# A minibinder against a YCII-related domain

The target was a YCII-related domain-containing protein, and the sequence shown may represent one domain of it. Its binding site combined one face of a helix, the neighbouring strands and several loops, with acidic side chains lying close to hydrophobic ones.

Target sequence: MRVMVFVKATGESEKGTLPSAELLEAMGKFNEELVQAGILRDAAGLKPTSQGKRIAFDGTGRTVIDGPFVATSELVAGFWIWEVKNMDEAVAWVKRCPNPMPGPSEIEIRPFYEMSDFQ

The binder was a helical minibinder of 90 residues.

Starting design: GKILSEEELDKKLDEIVDKMNDEDLEKVIKQMKEFGLDIDEYEEELRNHPAFRKYFVKEFFKLLGSEDFEKRKKKLQESFKFLFGLYFNV

In silico complex, binder last:
């Protein structure tokens, strides 16, 4: 099954706080483990929401809303896409991940829709 | 024997990168591009951020010694995109 794995934003990531050398090395090693296990399909970090836009839809209306947005655990700082057997495997891998932020943070796992879901 | 453990190789690469001057770094950046890495967006961080430089230069040297070069090159390119975007893009 494919899962989206969100690195949730924090106040620090929205400000562009730099990681330590130790954090970069730990996250790089974790990514290498994902590659070696054949799980990793895609990965990217995202720019802060100050460089983002939203488009609000209401009937025929299309309103552009400039960032920044409220920096909470609801925003995304980065992502992976993994191919795993099931959600339990994805959870087990996330538990092995170093904390990607200098303080408390969250990683969210969400399955993709697959064609079999639309039978 | 002659083949270093991953930890021994990592320590050796740490020493090499720590001794690099600016001219050495510019040669490595040129080499990265010659091997097909798209790093134009990341050059400033390679020059100005020792932690970013150390990690990616070490990974590039490991890539050069790799038997599965094209697969590892693709993964290194994705690591640039992920780690840069997550930590360095202000």
């Amino acid at each position: 099954m494919r899962v989206m794995v969100f690195v949730k934003a924090t106040g620090e990531s929205e400000k562009g706080t730099l990681p330590s050398a130790e954090l970069l090395e730990a996250m790089g090693k974790f990514n290498e483990e994902l590659v070696q296990a054949g799980i990793l399909r895609d990965a990217a970090g995202l720019k802060p929401t100050s460089q983002g836009k939203r488009i609000a839809f209401d009937g025929t209306g299309r309103t552009v809303i400039d960032g920044p947005f409220v920096a909470t655990s609801e925003l995304v700082a980065g992502f992976w896409i993994w191919e795993v057997k099931n959600m339990d495997e994805a959870v087990a891998w996330v538990k092995r991940c170093p904390n990607p932020m200098p303080g408390p943070s969250e990683i969210e796992i969400r399955p993709f829709y697959e064609m079999s879901d639309f039978q | 024997g002659k083949i270093l453990s991953e930890e021994e190789l990592d320590k050796k690469l740490d020493e090499i990168v720590d001794k690099m001057n600016d001219e050495d770094l510019e040669k490595v950046i040129k080499q990265m591009k010659e091997f097909g890495l798209d790093i134009d967006e990341y050059e400033e961080e390679l020059r100005n951020h020792p932690a970013f430089r150390k990690y990616f230069v070490k990974e590039f040297f490991k890539l050069l010694g790799s038997e599965d070069f094209e697969k590892r090159k693709k993964k290194l390119q994705e690591s640039f995109k992920f780690l840069f975007g997550l930590y360095f893009n202000v």

In the starting model, the binder's helix 5 lay along the target's helix and strands, its helix 4 met the same target helix, and its C-terminal tail reached the loops. All structures and effects on binding described here were computed, and none was measured in a laboratory. Each design was made from the best design so far and compared with it.

## Helix 5 and the tail

Bearing R72K and L83A in helix 5, the binder was predicted to bind less strongly than the starting design. R72 had formed a salt bridge with target E32, and L83 had rested against target L24. Lysine keeps the charge with a shorter reach, while alanine gives up most of leucine's hydrophobic surface. The variant could not be placed reliably on the target, and either change might have been responsible.

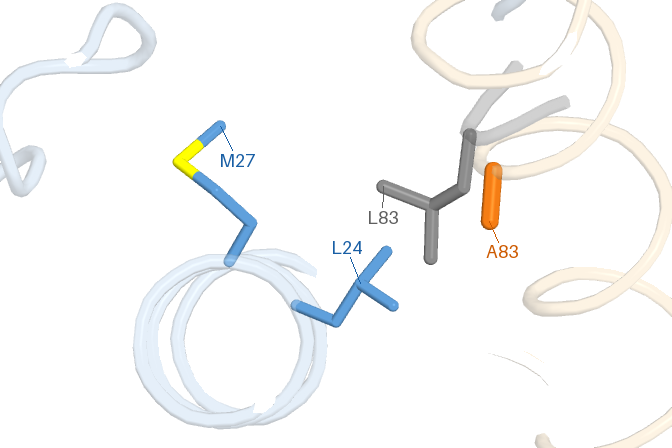
L83A beside target L24 and M27, with the old side chain gray, the new one orange and target residues blue. Throughout, dashed lines are the polar contacts of just the one model drawn; the text goes by what most predictions agree on, which may be fewer bonds.

For F82Y with V90L, the computed verdict was a loss. F82, in helix 5, had nestled among target M27, A43, A44 and W80, while V90, at the tip of the tail, had touched target G16. No dependable binding arrangement emerged. Burying a tyrosine hydroxyl among largely nonpolar groups may have been costly, although the tail mutation could also have contributed.

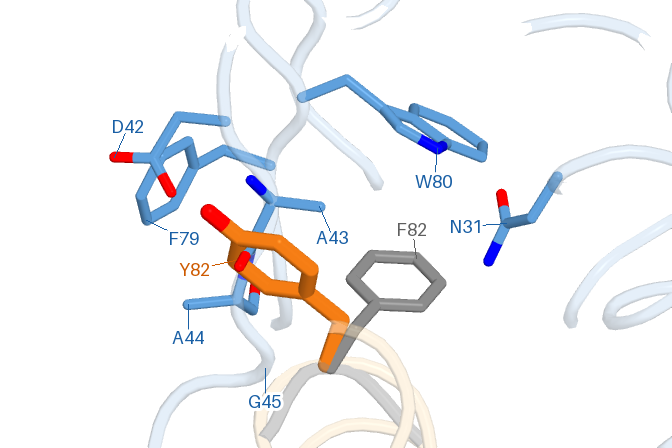
F82Y laid onto the earlier design's pose, near target A43, A44, F79 and W80.

According to the prediction, the variant with F88L and V90N bound worse than the starting design. In the tail, the F88 ring had covered target L18, P19 and L24, and V90 had met target G16. The new contacts were uncertain, but smaller leucine and polar asparagine plausibly offered this patch less hydrophobic surface.

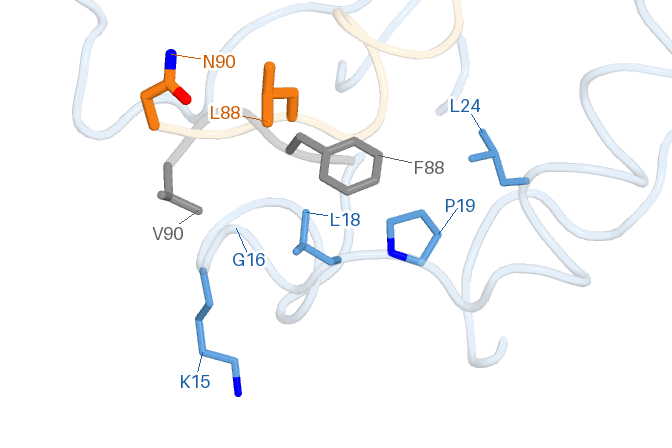
F88L and V90N with target G16, L18, P19 and L24.

With F82V and G85D, the modelled complex seemed more loosely bound, and its geometry was unresolved. Valine could hardly span the space that F82 had occupied between target M27 and W80. G85, also in helix 5, had only grazed target G45 and L46, so aspartate may have pushed bulk and charge against that strand.

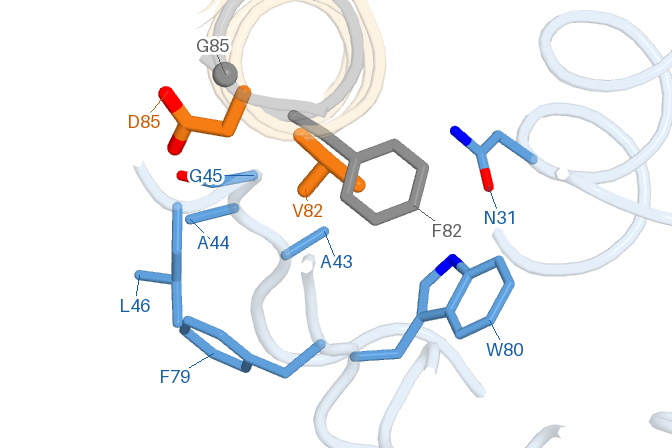
F82V and G85D laid onto the earlier design's pose, near target A43, G45, L46 and W80.

Bearing K74R, the binder was predicted to bind with about the same strength. Neither lysine nor arginine made a lasting contact with the target from this helix 5 position, so exchanging one positive side chain for another apparently altered little. The mutation was not kept.

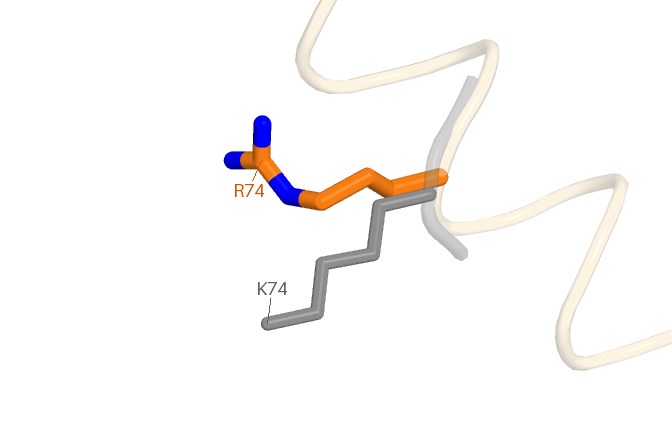
K74R, with no target residue near enough to be drawn.

The combination of D10K and F82I was computed to be a loss. D10, in helix 1, had sat near the similarly charged target E25, where lysine might have relieved repulsion. Isoleucine, however, replaced the flat ring against target M27, A43, A44 and W80 with a shorter, branched group. The complex was poorly defined, as with the earlier F82 mutations, which cast suspicion on that position without isolating it.

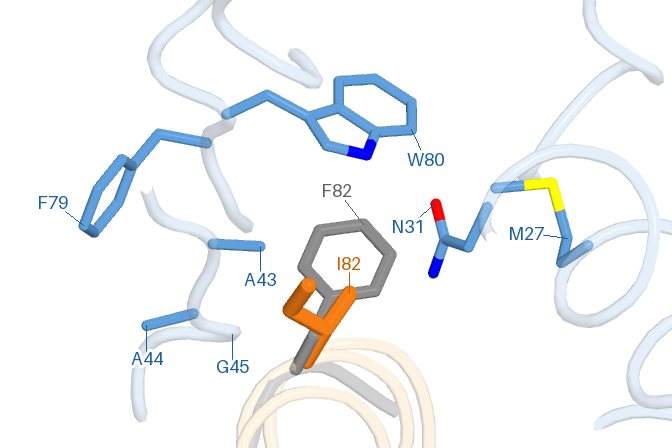
F82I laid onto the earlier design's pose, near target M27, A43, A44 and W80.

## Helix 5 along the target's helix and strands

According to the prediction, the variant with K75F and E78L bound better than the starting design. K75 had touched only target V35, whereas F75 spread across N31, E32 and V35 on the target helix. E78 had placed a negative charge near target D42, whereas L78 lay against target L40 and D42. Binder F82 also gained contact with target F79. Broader packing and reduced repulsion may both have helped, and this became the best design so far.

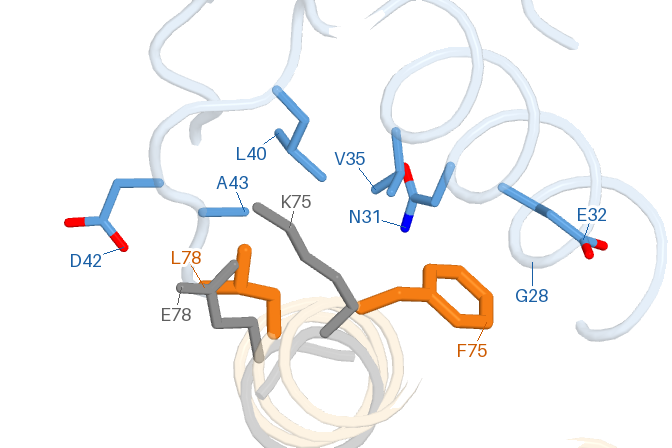
K75F and E78L with target N31, E32, V35, L40 and D42.

With K71H and G85Y added, the modelled complex seemed far more loosely bound. K71 had leaned on target V35, and G85 had skimmed target G45, L46 and A77. The variant found no convincing position. Glycine lets a helix approach another backbone closely, so tyrosine may have been too large here, although the histidine's share was unknown.

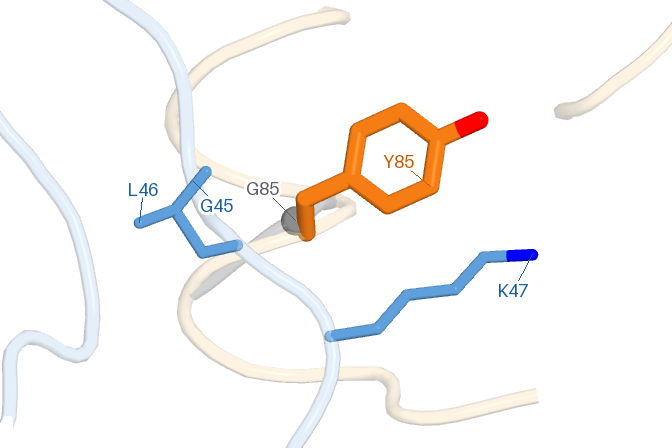
G85Y beside target G45, L46 and K47.

For K81V, F82S and G85E together, the computed verdict was a large loss. K81 had formed a salt bridge with target D42, touched A44 and shared a backbone hydrogen bond with target G45. F82 had filled a pocket of target V7, M27, A43, A44, F79 and W80. No trustworthy complex remained to inspect. The missing positive charge, the missing ring and a new acid near the strand were all plausible causes.

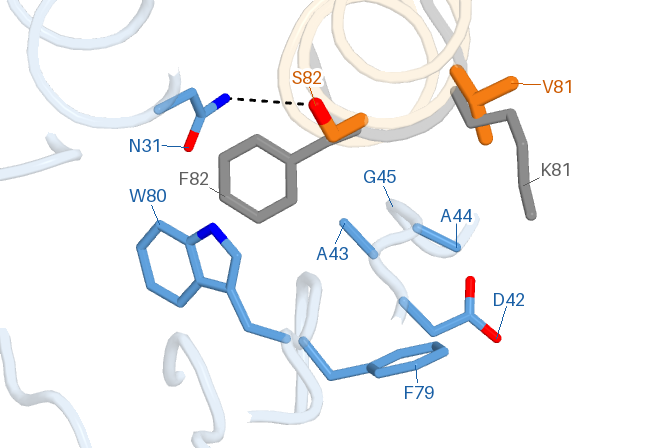
F82S and K81V with target D42, A43, A44, G45, F79 and W80.

## Around the target's helix

According to the prediction, the variant with Y55K and F75V bound worse than the best design so far. Y55, in helix 4, had lain over target L24, E25 and G28. Lysine retained the L24 contact and formed a salt bridge with E25, while V75 reached target V35 but no longer N31 or E32. The new charge pair apparently did not repay the packing lost with the two rings.

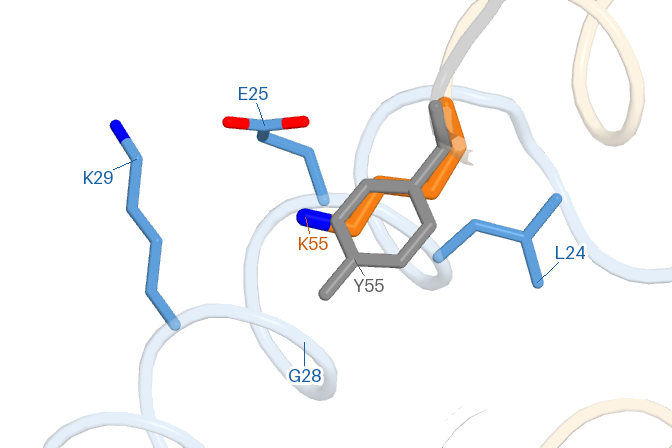
Y55K beside target L24, E25, G28 and K29.

With D10N, the modelled complex seemed about as tightly bound as before. Asparagine removed the negative charge near target E25 and made no persistent contact of its own. Any repulsion there was probably weak, and D10 was retained.

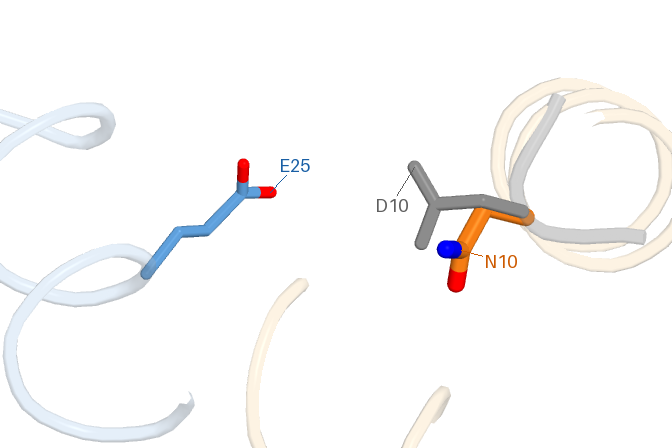
D10N and target E25.

Bearing S79D, the binder was predicted to bind more strongly. Serine at this helix 5 position had only brushed target N31, whereas aspartate formed a hydrogen bond with it. A carboxylate reaches farther than a serine hydroxyl and readily accepts a hydrogen bond from an amide, which probably explained the gain. S79D was carried forward with K75F and E78L.

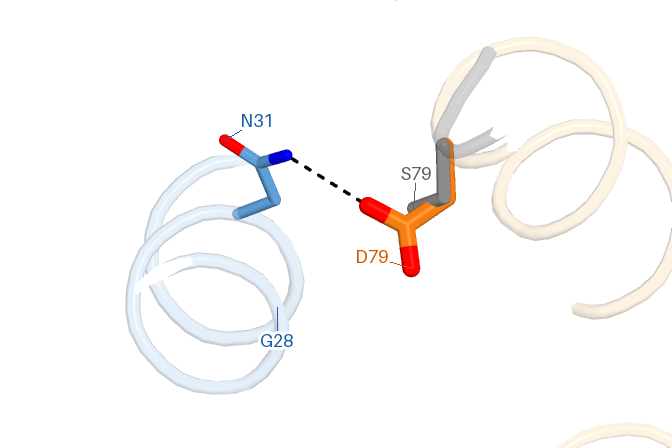
S79D beside target G28 and N31.

The combination of F35Y, A51V and R72Y was computed to be a gain. Binder position 35, in helix 2, had no consistent target contact before or after. V51, in helix 4, touched target A21 as alanine had, and Y72 gave up the salt bridge with target E32 for a glancing contact. Elsewhere, binder K71 reached target Q36, and binder K74 came near the similarly charged target R41. These contacts did not readily explain the result, and no single mutation could be credited. All three entered the best design so far.

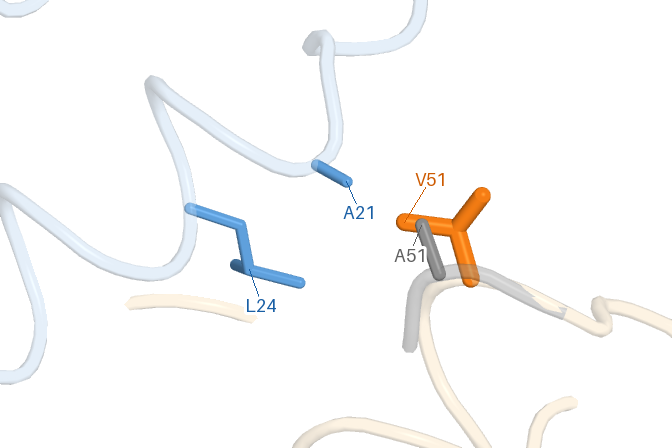
A51V beside target A21 and L24.

According to the prediction, the H49E variant bound much like the best design so far. Histidine in this binder loop had no stable target contact by then, and glutamate scarcely reached target L18. Binder Y55 also made contact with target G28, to no evident effect. The position appeared peripheral, and the mutation was set aside.

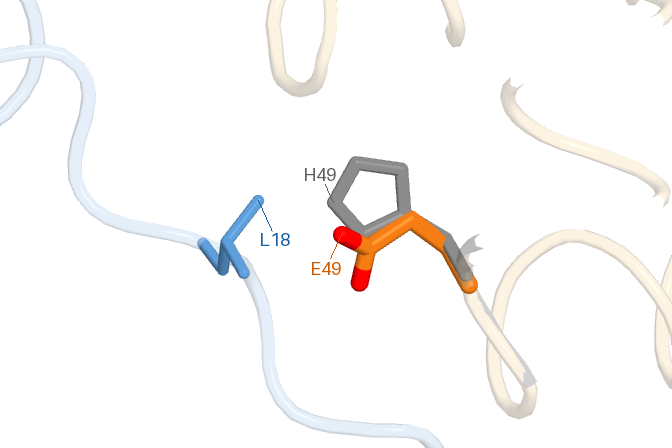
H49E and target L18.

With V51A, F75Q and L86M, the modelled complex seemed far more loosely bound. A51 still touched target A21, and Q75 kept target E32 and V35 but lost N31. In helix 5, M86 extended beyond leucine's contact with target A77 to V7, G45 and G78. Other contacts shifted: binder Y55 and N89 gained target G28 and P48, respectively, while binder K71 and V90 lost target Q36 and G16. Removal of the F75 ring or crowding by methionine might have mattered, but the mutations' effects could not be separated.

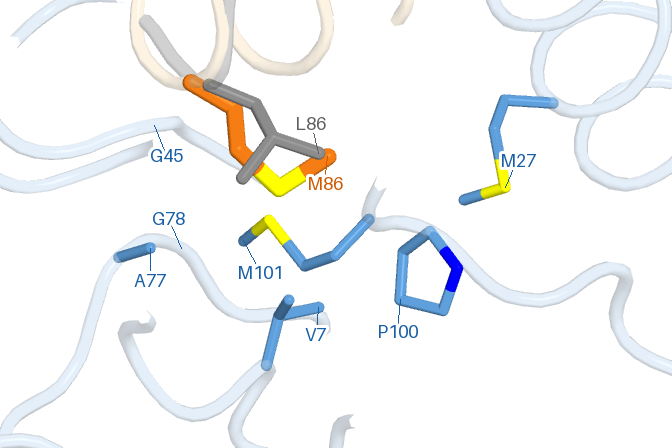
L86M among target V7, G45, A77 and G78.

Bearing Y55N alone, the binder was predicted to bind far less strongly. Tyrosine had rested on target L24 and E25, and without it the binder's placement became uncertain. Short, polar asparagine probably could not cover this part of the target helix. The earlier lysine, with its long aliphatic stem, had at least preserved the L24 contact.

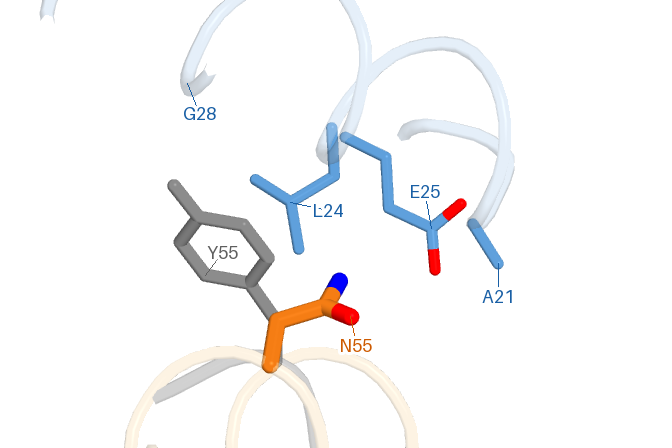
Y55N laid onto the earlier design's pose, near target A21, L24, E25 and G28.

## The tail and helices 4 and 5

For V90R, the computed verdict was neutral. Valine had touched target G16, whereas arginine made only marginal contact with target Q51. A terminal residue is often free to reorient, which may explain why so different a side chain was tolerated. V90 stayed.

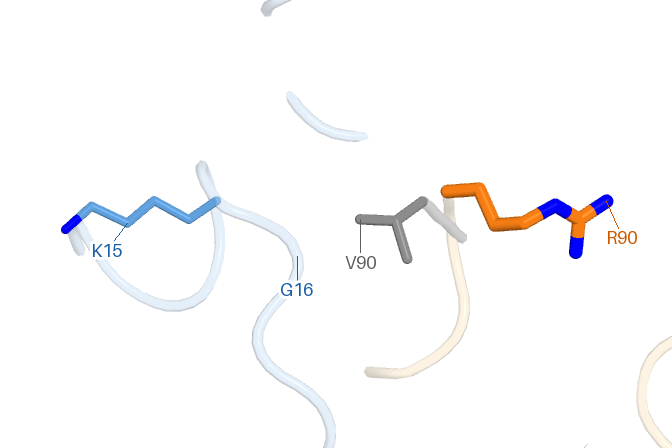
V90R with target K15 and G16.

According to the prediction, the variant with F75N and G85L bound far worse than the best design so far. N75 kept only target V35, losing N31 and E32. L85 pressed on target G45, which glycine had merely approached. Binder L83 gained target M27, but binder K71 and L78 lost their packing against target V35 and D42, respectively. This pattern suggested that helix 5 had shifted, through loss of the ring, added bulk at the strand, or both.

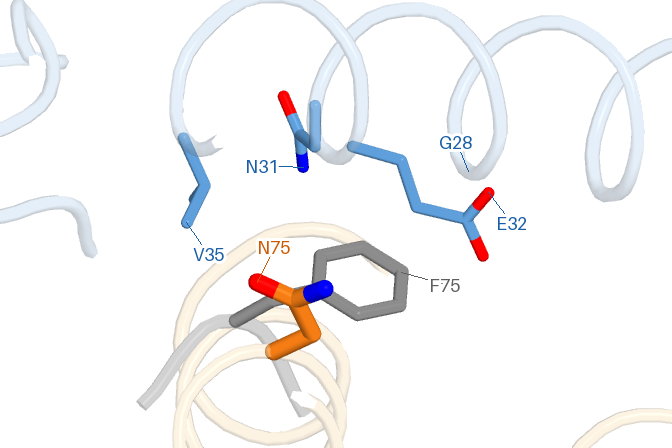
F75N beside target G28, N31, E32 and V35.

With V51M, the modelled complex seemed about as tightly bound as the best design so far. Valine had touched only target A21, while methionine also reached P19, S20 and L24. The cost of ordering a flexible side chain may have offset the broader contact, and the mutation was not adopted.

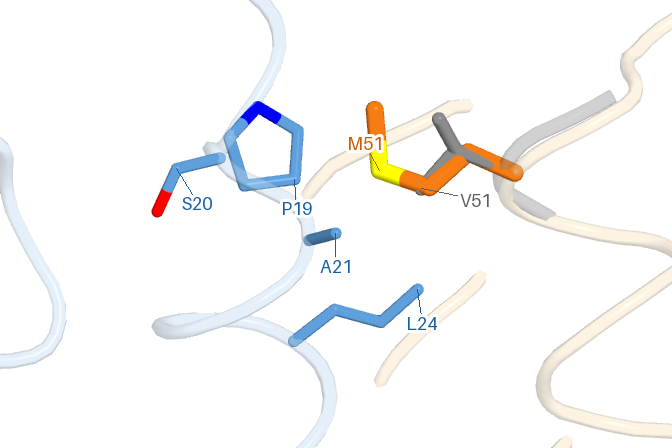
V51M with target P19, S20, A21 and L24.

## The interface as a whole

The best design overall carried F35Y, A51V, R72Y, K75F, E78L and S79D. It was predicted to bind far better than the starting design, and its interface was modelled with confidence.

Final design: GKILSEEELDKKLDEIVDKMNDEDLEKVIKQMKEYGLDIDEYEEELRNHPVFRKYFVKEFFKLLGSEDFEKYKKFLQLDFKFLFGLYFNV

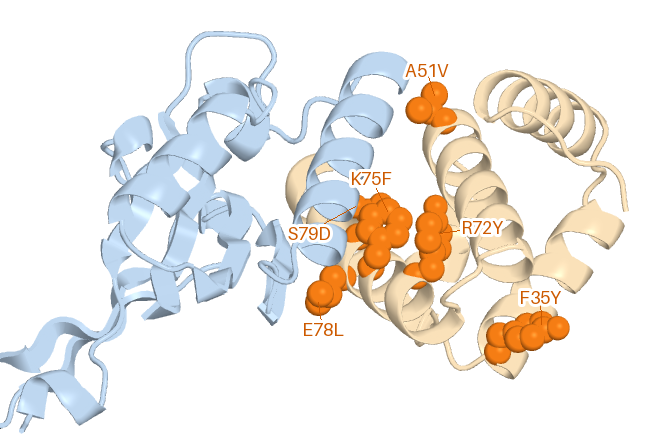
The whole final complex, with the target pale blue, the binder pale orange and side chains that differ from the start as orange spheres.

The predictions favored aromatic side chains against the target helix: binder Y55 over target L24 and E25, and binder F75 over target N31, E32 and V35. The case for Y55 rested on a single mutation, whereas position 75 was changed only in combinations. They also favored aspartate at binder position 79 as a hydrogen bond acceptor for target N31 and, together with F75, uncharged leucine at position 78 beside target L40 and D42.

Further along helix 5, the favored designs kept F82 in the pocket lined by target V7, M27, A43, F79 and W80, positive K81 against target D42, and glycine at position 85 beside the target strand. Binder L83, L86, Y87 and F88 covered the adjoining hydrophobic surface. None of these was mutated alone, and Y87 was never mutated, so their individual importance remained an inference.

The predictions argued against trading the interface rings for small or polar groups, and against every combination that replaced F82 or put a side chain at position 85. Single mutations at binder positions 10, 49, 51, 74 and 90 made little computed difference, and an extra contact or salt bridge did not guarantee a gain. Overall, they favored a closely seated helix with broad hydrophobic packing and polar groups placed directly opposite their partners.